# Nanobody design against an FtsK gamma domain-containing protein

The target is an FtsK gamma domain-containing protein from Candidatus Saccharibacteria.

Target sequence: MVAQPVQLDGKGGVVMDLSEGGDDKFKDAVRVVVERRKASTSMLQTRLGIGYQRAARIIEEMEERGIIGPQNGSKPRDVLISSPEELDELLAES

Starting nanobody, numbered sequentially: QVQLAETGGGLVQPGGARTLSCAASESILSFNATGWYRQAPGKPRELVAEISRSGSTIYGDSLKGRFTISRDNAANTVNLQMNNLAPEDTALYYCNAQTQSSTRLVNYWGQGTQVTVSS

Predicted structure:
């Protein structure tokens, strides 16, 4: 698999390429975030049974890949995936 | 209550190696994660390494691949192999266990073990 595609949207959207490395819980984490409309380390820790550093790394990757917006002071991060169908297309080729 | 006991600290010459061990009073496989942090005088506590229940690992950015976290399930310990130690690695090293009760996160810390790298 070639390098990750170039990011093309102005809000940080990125085509997700699951053939590259990364956390094996990343797909599950994205589903939780989109379903809950909330991106937080504590939610990922409790929902996925993972530690803080792993959850924080996953959140960083979501931002880098355009799944969520940047940290916005005290405001919640935007969740940039609108629907389960959009999510399914992004995370899998099926 | 989870109790954590660190061992393996001490004085080490530059370039030396040392293994730290963290023994837990409950099964380490019941934790979301176990890890090592360190704090040098006058500096904030920083991540050294974290190991998840599944065995996945995360390392602090400044370690340059010199440290390896591992889990020994039979001994119920989480170990930190430190190689090529330098004076900047001098710190109090803490074991951390991250657990949850229902949806509430709970962190446990050991008392720490001192590693001193002499110049």
């Amino acid at each position: 698999m070639v390098a990750q595609p170039v990011q093309l949207d102005g809000k940080g959207g990125v085509v997700m390429d699951l053939s590259e490395g990364g956390d094996d819980k990343f797909k599950d984490a994205v589903r939780v975030v989109v379903e809950r409309r909330k991106a937080s380390t504590s939610m990922l820790q409790t929902r996925l049974g993972i530690g803080y550093q792993r959850a924080a790394r996953i959140i960083e990757e979501m931002e880098e890949r355009g799944i969520i917006g940047p940290q916005n002071g005290s405001k919640p991060r935007d969740v940039l995936i609108s629907s389960p169908e959009e999510l399914d297309e992004l995370l899998a080729e099926s | 209550q989870v109790q954590l006991a660190e061992t393996g600290g001490g004085l080490v010459q530059p370039g030396g190696a040392r293994t730290l061990s963290c023994a837990a009073s409950e099964s380490i496989l019941s934790f979301n994660a176990t890890g090592w942090y360190r704090q040098a005088p006058g500096k904030p506590r920083e991540l050294v390494a974290e190991i998840s229940r599944s065995g996945s690992t995360i390392y602090g950015d400044s370690l340059k691949g010199r440290f390896t976290i591992s889990r020994d399930n039979a001994a119920n310990t989480v170990n930190l192999q430190m190689n090529n130690l330098a004076p900047e690695d001098t710190a109090l090293y803490y074991c951390n266990a991250q657990t949850q009760s229902s949806t509430r996160l709970v962190n446990y810390w050991g008392q720490g073990t001192q590693v001193t790298v002499s110049s």

All structures and binding effects here are model predictions, so experiments could show something different.

## Step 1

Problem: What does A33V+Q100R, in the binder's CDR1 and CDR3, do to the starting design?

Solution: It is predicted to weaken binding greatly. Originally, Q100 rests against target T46 and hydrogen-bonds to its backbone, while A33 grazes target G51. Both new side chains are larger and may crowd the interface, but the variant cannot be placed reliably. The starting design remains the current lead.

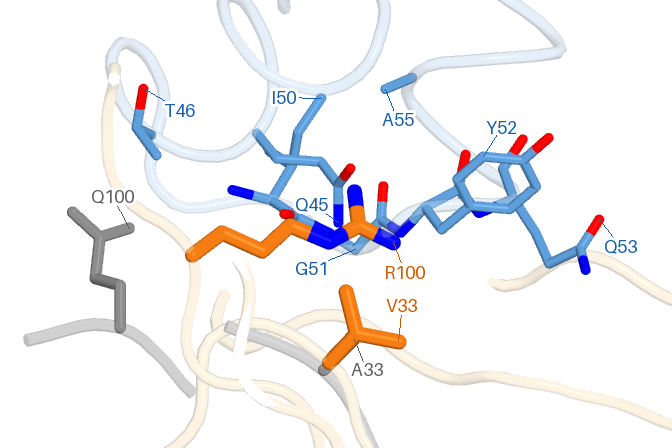
Q100R and A33V overlaid on the earlier pose, with old side chains gray, new ones orange and target residues, including T46 and G51, blue. The close-ups each come from a single predicted structure, whose polar contacts are dashed; the text follows the consensus of the predictions, so the two can differ.

## Step 2

Problem: How does S54K+Y59H in CDR2 compare with the current lead?

Solution: Much weaker binding is predicted, with no dependable pose. Binder S54 hydrogen-bonds to target R54, and Y59 skims target R57. Lysine would put a positive charge beside an arginine, a plausible source of repulsion, though Y59H may also contribute.

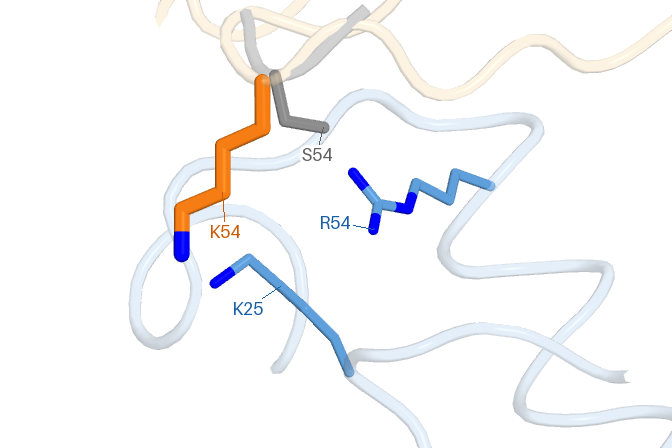
S54K overlaid on the earlier pose, with target K25 and R54.

## Step 3

Problem: What follows from E50P+S52Y+R53T in CDR2?

Solution: The trio is predicted to weaken binding severely. Binder E50 lies against target G51 and Q53 and hydrogen-bonds to the backbone of target Q53 and R54. Binder S52 bonds to target R54, while binder R53 only brushes target G49. Proline cannot make glutamate's bonds and tyrosine needs more room than serine, which may explain why no clear pose emerges.

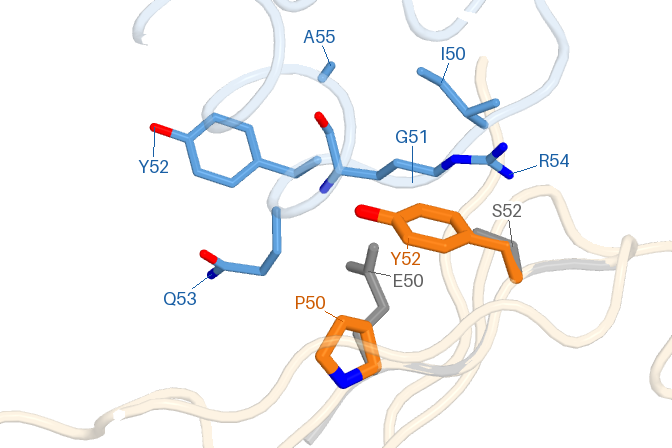
E50P and S52Y overlaid on the earlier pose, with target G51, Q53 and R54.

## Step 4

Problem: How does S52I+R53I+S54E affect the same loop?

Solution: Predicted binding falls sharply, and the placement is uncertain. The lead's S52 and S54 both hydrogen-bond to target R54. Glutamate could pair with that arginine, but isoleucine at 52 has no hydroxyl to offer. The effect of losing binder R53, a marginal contact, cannot be separated out.

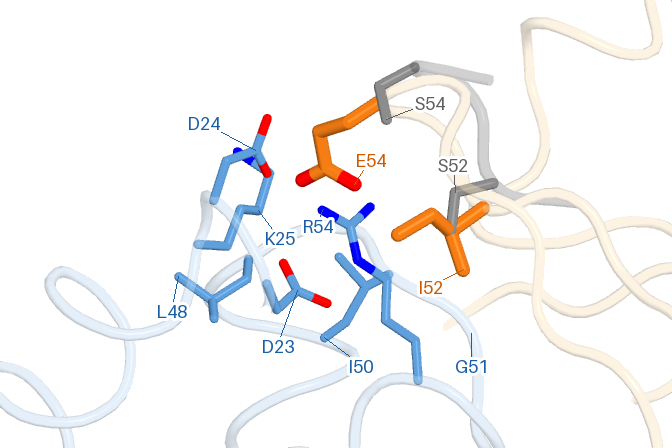
S52I and S54E overlaid on the earlier pose, with target K25, G51 and R54.

## Step 5

Problem: What happens with S56Y+Q98H, spanning CDR2 and CDR3?

Solution: A large loss of binding is predicted, without a trustworthy pose. Binder S56 sits just within reach of target R54. Q98 meets target G51 and hydrogen-bonds to the backbone of target Y52, a bond that the shorter, stiffer histidine may fail to reproduce.

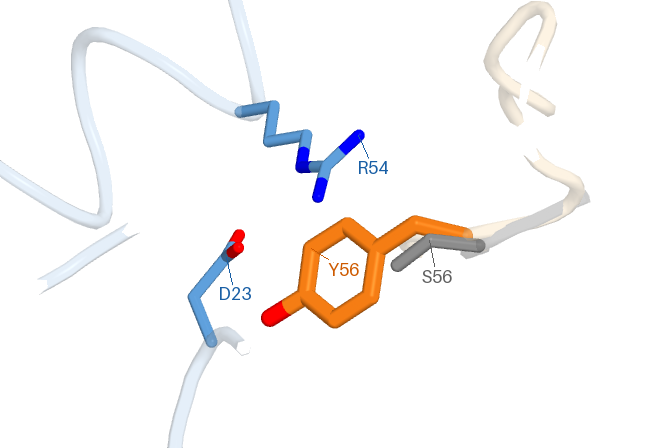
S56Y overlaid on the earlier pose, with target D23 and R54.

## Step 6

Problem: How does the binder fare with R53K+S56T+Q100L?

Solution: These replacements are predicted to weaken binding substantially, leaving the pose unresolved. The first two are conservative changes at light contacts. Q100L is the likelier cause, since leucine lacks the amide suited to bonding with the backbone of target T46.

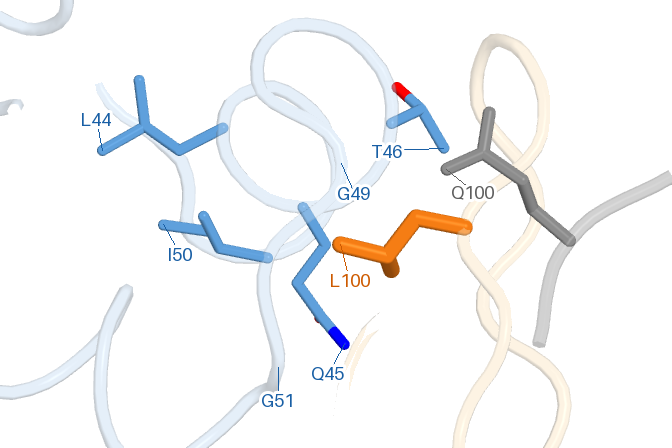
Q100L overlaid on the earlier pose, with target Q45, T46 and G49.

## Step 7

Problem: What is the effect of R53S+S54E+T103D, in CDR2 and CDR3?

Solution: The combination is predicted to strengthen binding and becomes the current lead. Binder E54 forms a salt bridge with target R54, where serine made a hydrogen bond. Binder S53 has no lasting contact, D103 grazes target T46 as threonine did, and binder S52 no longer presses against target R54.

The charge pair probably helps, although no replacement is isolated. Step 4 also contains S54E, which suggests its benefit depends on the neighboring residues.

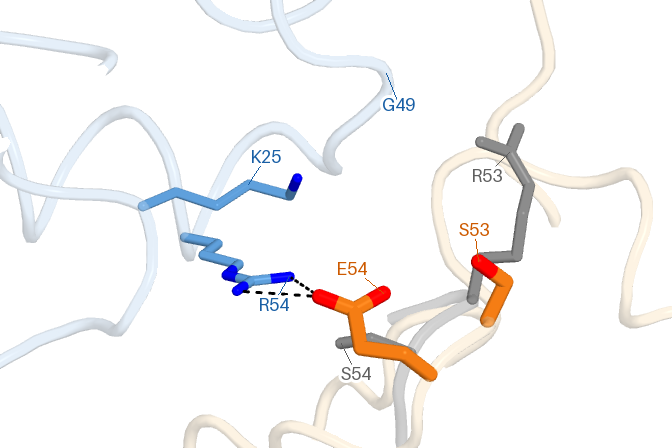
S54E and R53S with target K25, G49 and R54.

## Step 8

Problem: Starting from this lead, what does E50S+Q100A+L105N do?

Solution: It is predicted to weaken binding drastically, with no reliable placement. Serine and alanine are probably too short to preserve the backbone bonds made by E50 and Q100. In CDR3, L105 covers target helix residues S42, Q45 and T46, and asparagine offers less nonpolar surface there.

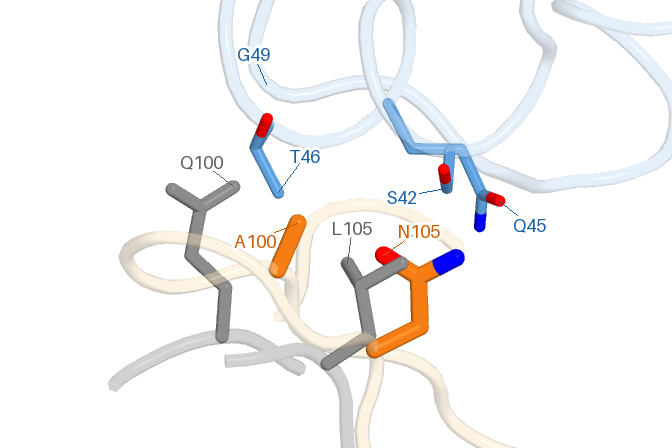
L105N and Q100A overlaid on the earlier pose, with target S42, Q45 and T46.

## Step 9

Problem: How does Q98E+Q100S+L105I in CDR3 compare?

Solution: Binding is expected to be far weaker, and the model settles on no convincing pose. Glutamate loses the hydrogen-bond donor that Q98 may use at the backbone of target Y52. Serine shortens the reach toward target T46, and isoleucine reshapes the contact with that helix. Any of these could matter.

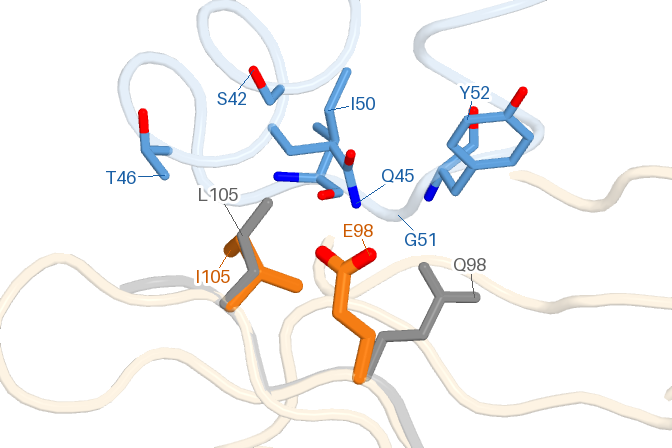
Q98E and L105I overlaid on the earlier pose, with target S42, Q45, T46 and Y52.

## Step 10

Problem: What comes of S52N+S56K in CDR2?

Solution: The pair is predicted to weaken binding considerably. Both binder serines lie by target R54, with S52 hydrogen-bonded to it. Asparagine may disturb that bond and lysine may repel the arginine, but the pose is too uncertain to tell.

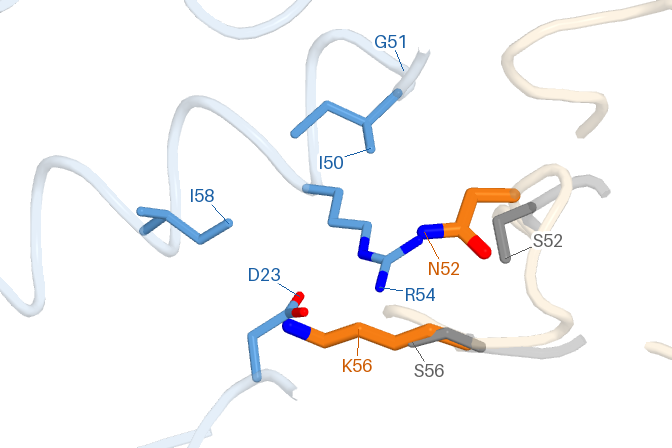
S56K and S52N overlaid on the earlier pose, with target D23 and R54.

## Step 11

Problem: What does E54D+S56D change in CDR2?

Solution: Stronger binding is predicted, making this the current lead. Binder D54 keeps the salt bridge to target R54. D56 turns a glancing contact into close packing and a salt bridge with the same arginine. That attraction appears to outweigh the like charge of nearby target D23, though the shortening at 54 may contribute too.

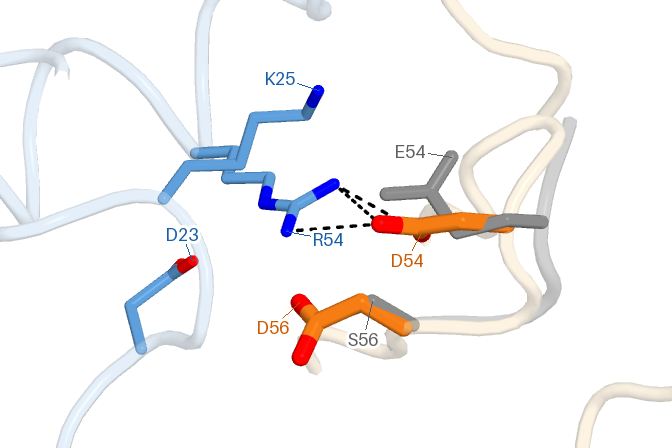
S56D and E54D with target D23, K25 and R54.

## Step 12

Problem: How does I58Q+L105F, in CDR2 and CDR3, affect this lead?

Solution: It is predicted to weaken binding markedly. Binder Q58 still lies against target Q53, R54 and R57, as isoleucine did. F105 keeps target Q45 but loses leucine's contacts with target S42 and T46.

Elsewhere, Q98 loses its packing against target G51, Q100 loses its backbone bond to target T46, and binder D54 nears the like-charged target D24. The bulky ring may be displacing CDR3.

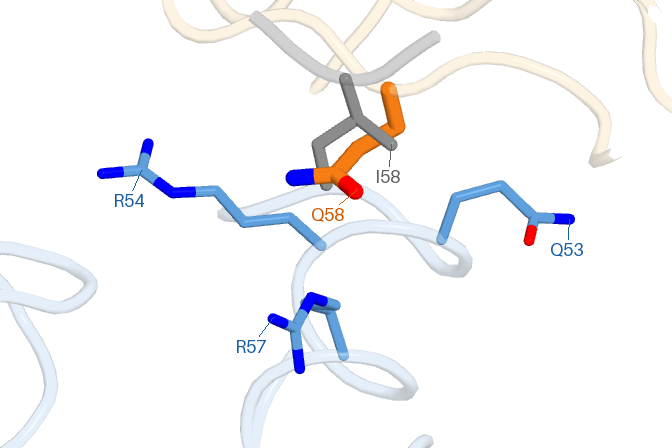
I58Q with target Q53, R54 and R57.

## Step 13

Problem: What results from D56G+I58F in CDR2?

Solution: Predicted binding drops steeply. Glycine gives up the salt bridge and most contact with target R54, while F58 keeps target Q53 and R57 but loses that arginine. Binder Q98 gains a hydrogen bond to target Q45, and the charge conflict with target D23 disappears, yet neither seems to offset the looser hold on target R54.

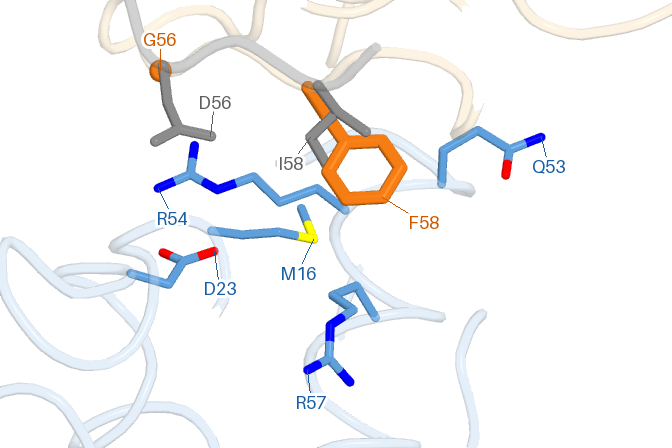
I58F and D56G with target D23, Q53, R54 and R57.

## Step 14

Problem: What does N32D+S52N+Y59G do across CDR1 and CDR2?

Solution: It is predicted to weaken binding, and the nanobody adopts a different pose. The lead's N32 nestles against target G49 and I50 and hydrogen-bonds to the backbone of target Q45 and I50. D32 instead rests on target Y52. Binder position 52 switches its hydrogen bond from target R54 to Q45, and position 59 loses a backbone hydrogen bond with target R57.

Aspartate cannot donate hydrogen bonds as asparagine does, which may encourage the shift.

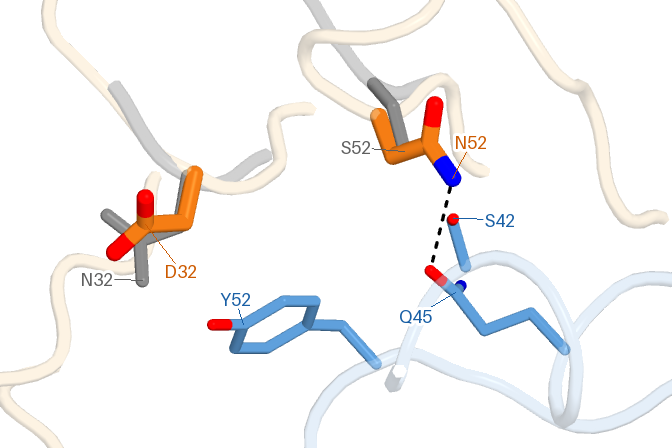
N32D and S52N with target S42, Q45 and Y52, the old binder overlaid on the new pose.

## Step 15

Problem: What happens with D56N+Q100D?

Solution: The prediction is much weaker binding, with no secure pose. Asparagine removes the charge that pairs binder D56 with target R54. Aspartate at 100 is shorter than glutamine and may be unable to bond to the backbone of target T46.

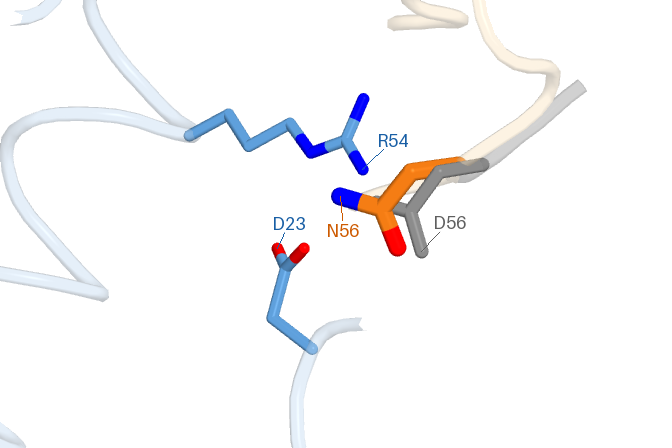
D56N overlaid on the earlier pose, with target D23 and R54.

## Step 16

Problem: How does D56T+Q98R+Q100P compare with the current lead?

Solution: A major weakening of binding is predicted, and no credible complex emerges. Threonine cannot keep the salt bridge to target R54. Arginine may crowd target G51 and Y52, while proline removes the amide facing target T46 and constrains CDR3.

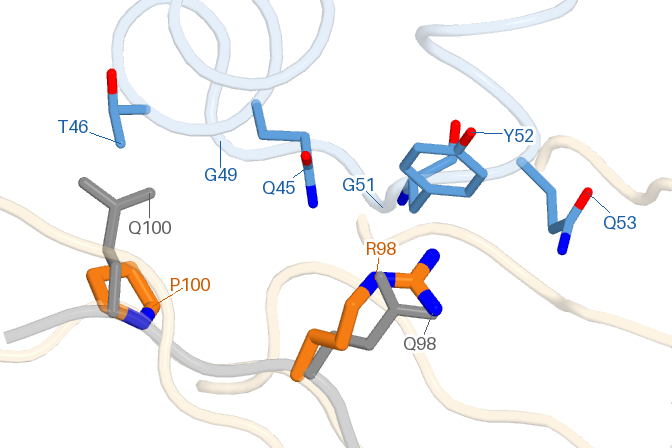
Q98R and Q100P overlaid on the earlier pose, with target T46, G51 and Y52.

## Step 17

Problem: What is the outcome of Q100D+L105V in CDR3?

Solution: This pair is predicted to weaken binding greatly, leaving the placement in doubt. Both side chains shrink, so they may fall short of the target helix carrying S42, Q45 and T46. Q100D also appears in step 15, which makes it a suspect without isolating it.

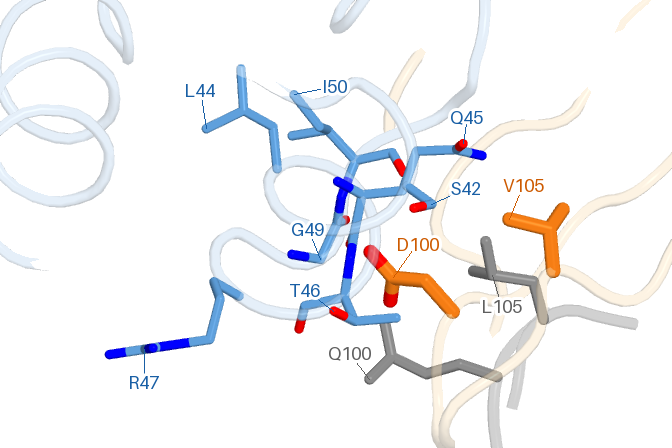
Q100D and L105V overlaid on the earlier pose, with target S42, Q45 and T46.

## Step 18

Problem: What does A33G+Q100F+D103A do in CDR1 and CDR3?

Solution: Far weaker binding is predicted, with no well-defined pose. Binder A33 and D103 only skim target G51 and T46, respectively. The likelier problem is phenylalanine, whose ring cannot make the hydrogen bond from Q100 to the backbone of target T46.

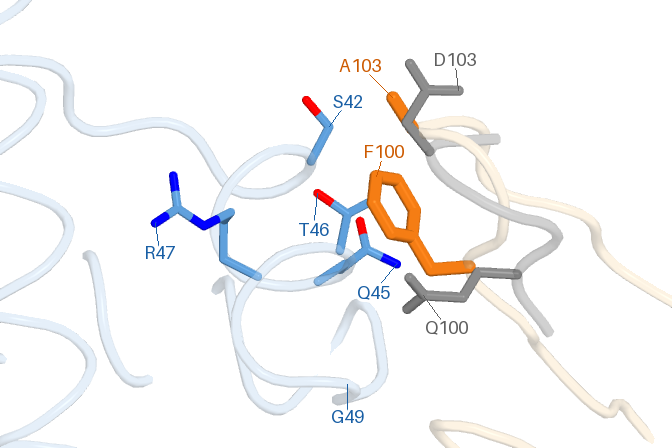
Q100F and D103A overlaid on the earlier pose, with target S42, Q45 and T46.

## What the target wants from a binder

The best design is the lead from step 11, carrying R53S+S54D+S56D+T103D relative to the start. It is predicted to bind much more strongly than the starting nanobody, with moderate confidence in the interface.

Final sequence: QVQLAETGGGLVQPGGARTLSCAASESILSFNATGWYRQAPGKPRELVAEISSDGDTIYGDSLKGRFTISRDNAANTVNLQMNNLAPEDTALYYCNAQTQSSDRLVNYWGQGTQVTVSS

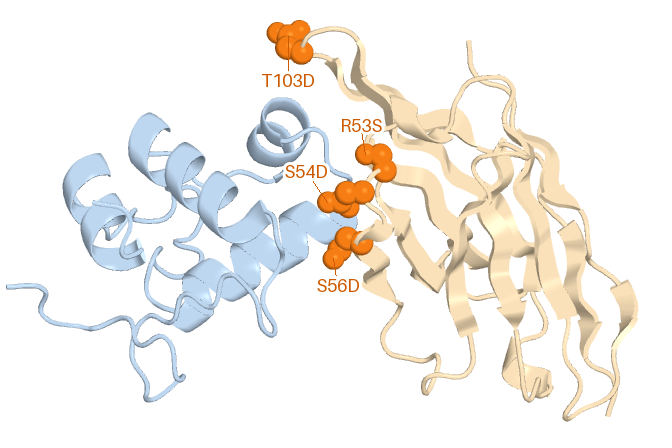
The final complex, with the target pale blue, the binder pale orange and side chains that differ from the start as orange spheres.

The predictions favor acidic side chains at binder positions 54 and 56 around target R54, supported by the hydroxyl of binder S52. Binder I58 lies across target Q53, R54 and R57. In the framework, Y37 and L47 meet target Q53, and D61 forms a salt bridge with target R57.

They also favor keeping binder N32, E50, Q98 and Q100, whose polar groups suit the target's exposed backbone, and a leucine at 105 against the target helix. Every variant that replaces Q100 is predicted to bind far more weakly, whatever the new side chain.

The changes to avoid appear to be positive charge near target R54, loss of the acid at binder position 56, and reshaping of the CDR3 contacts. Because replacements always come in combination, these preferences for individual positions remain inferences.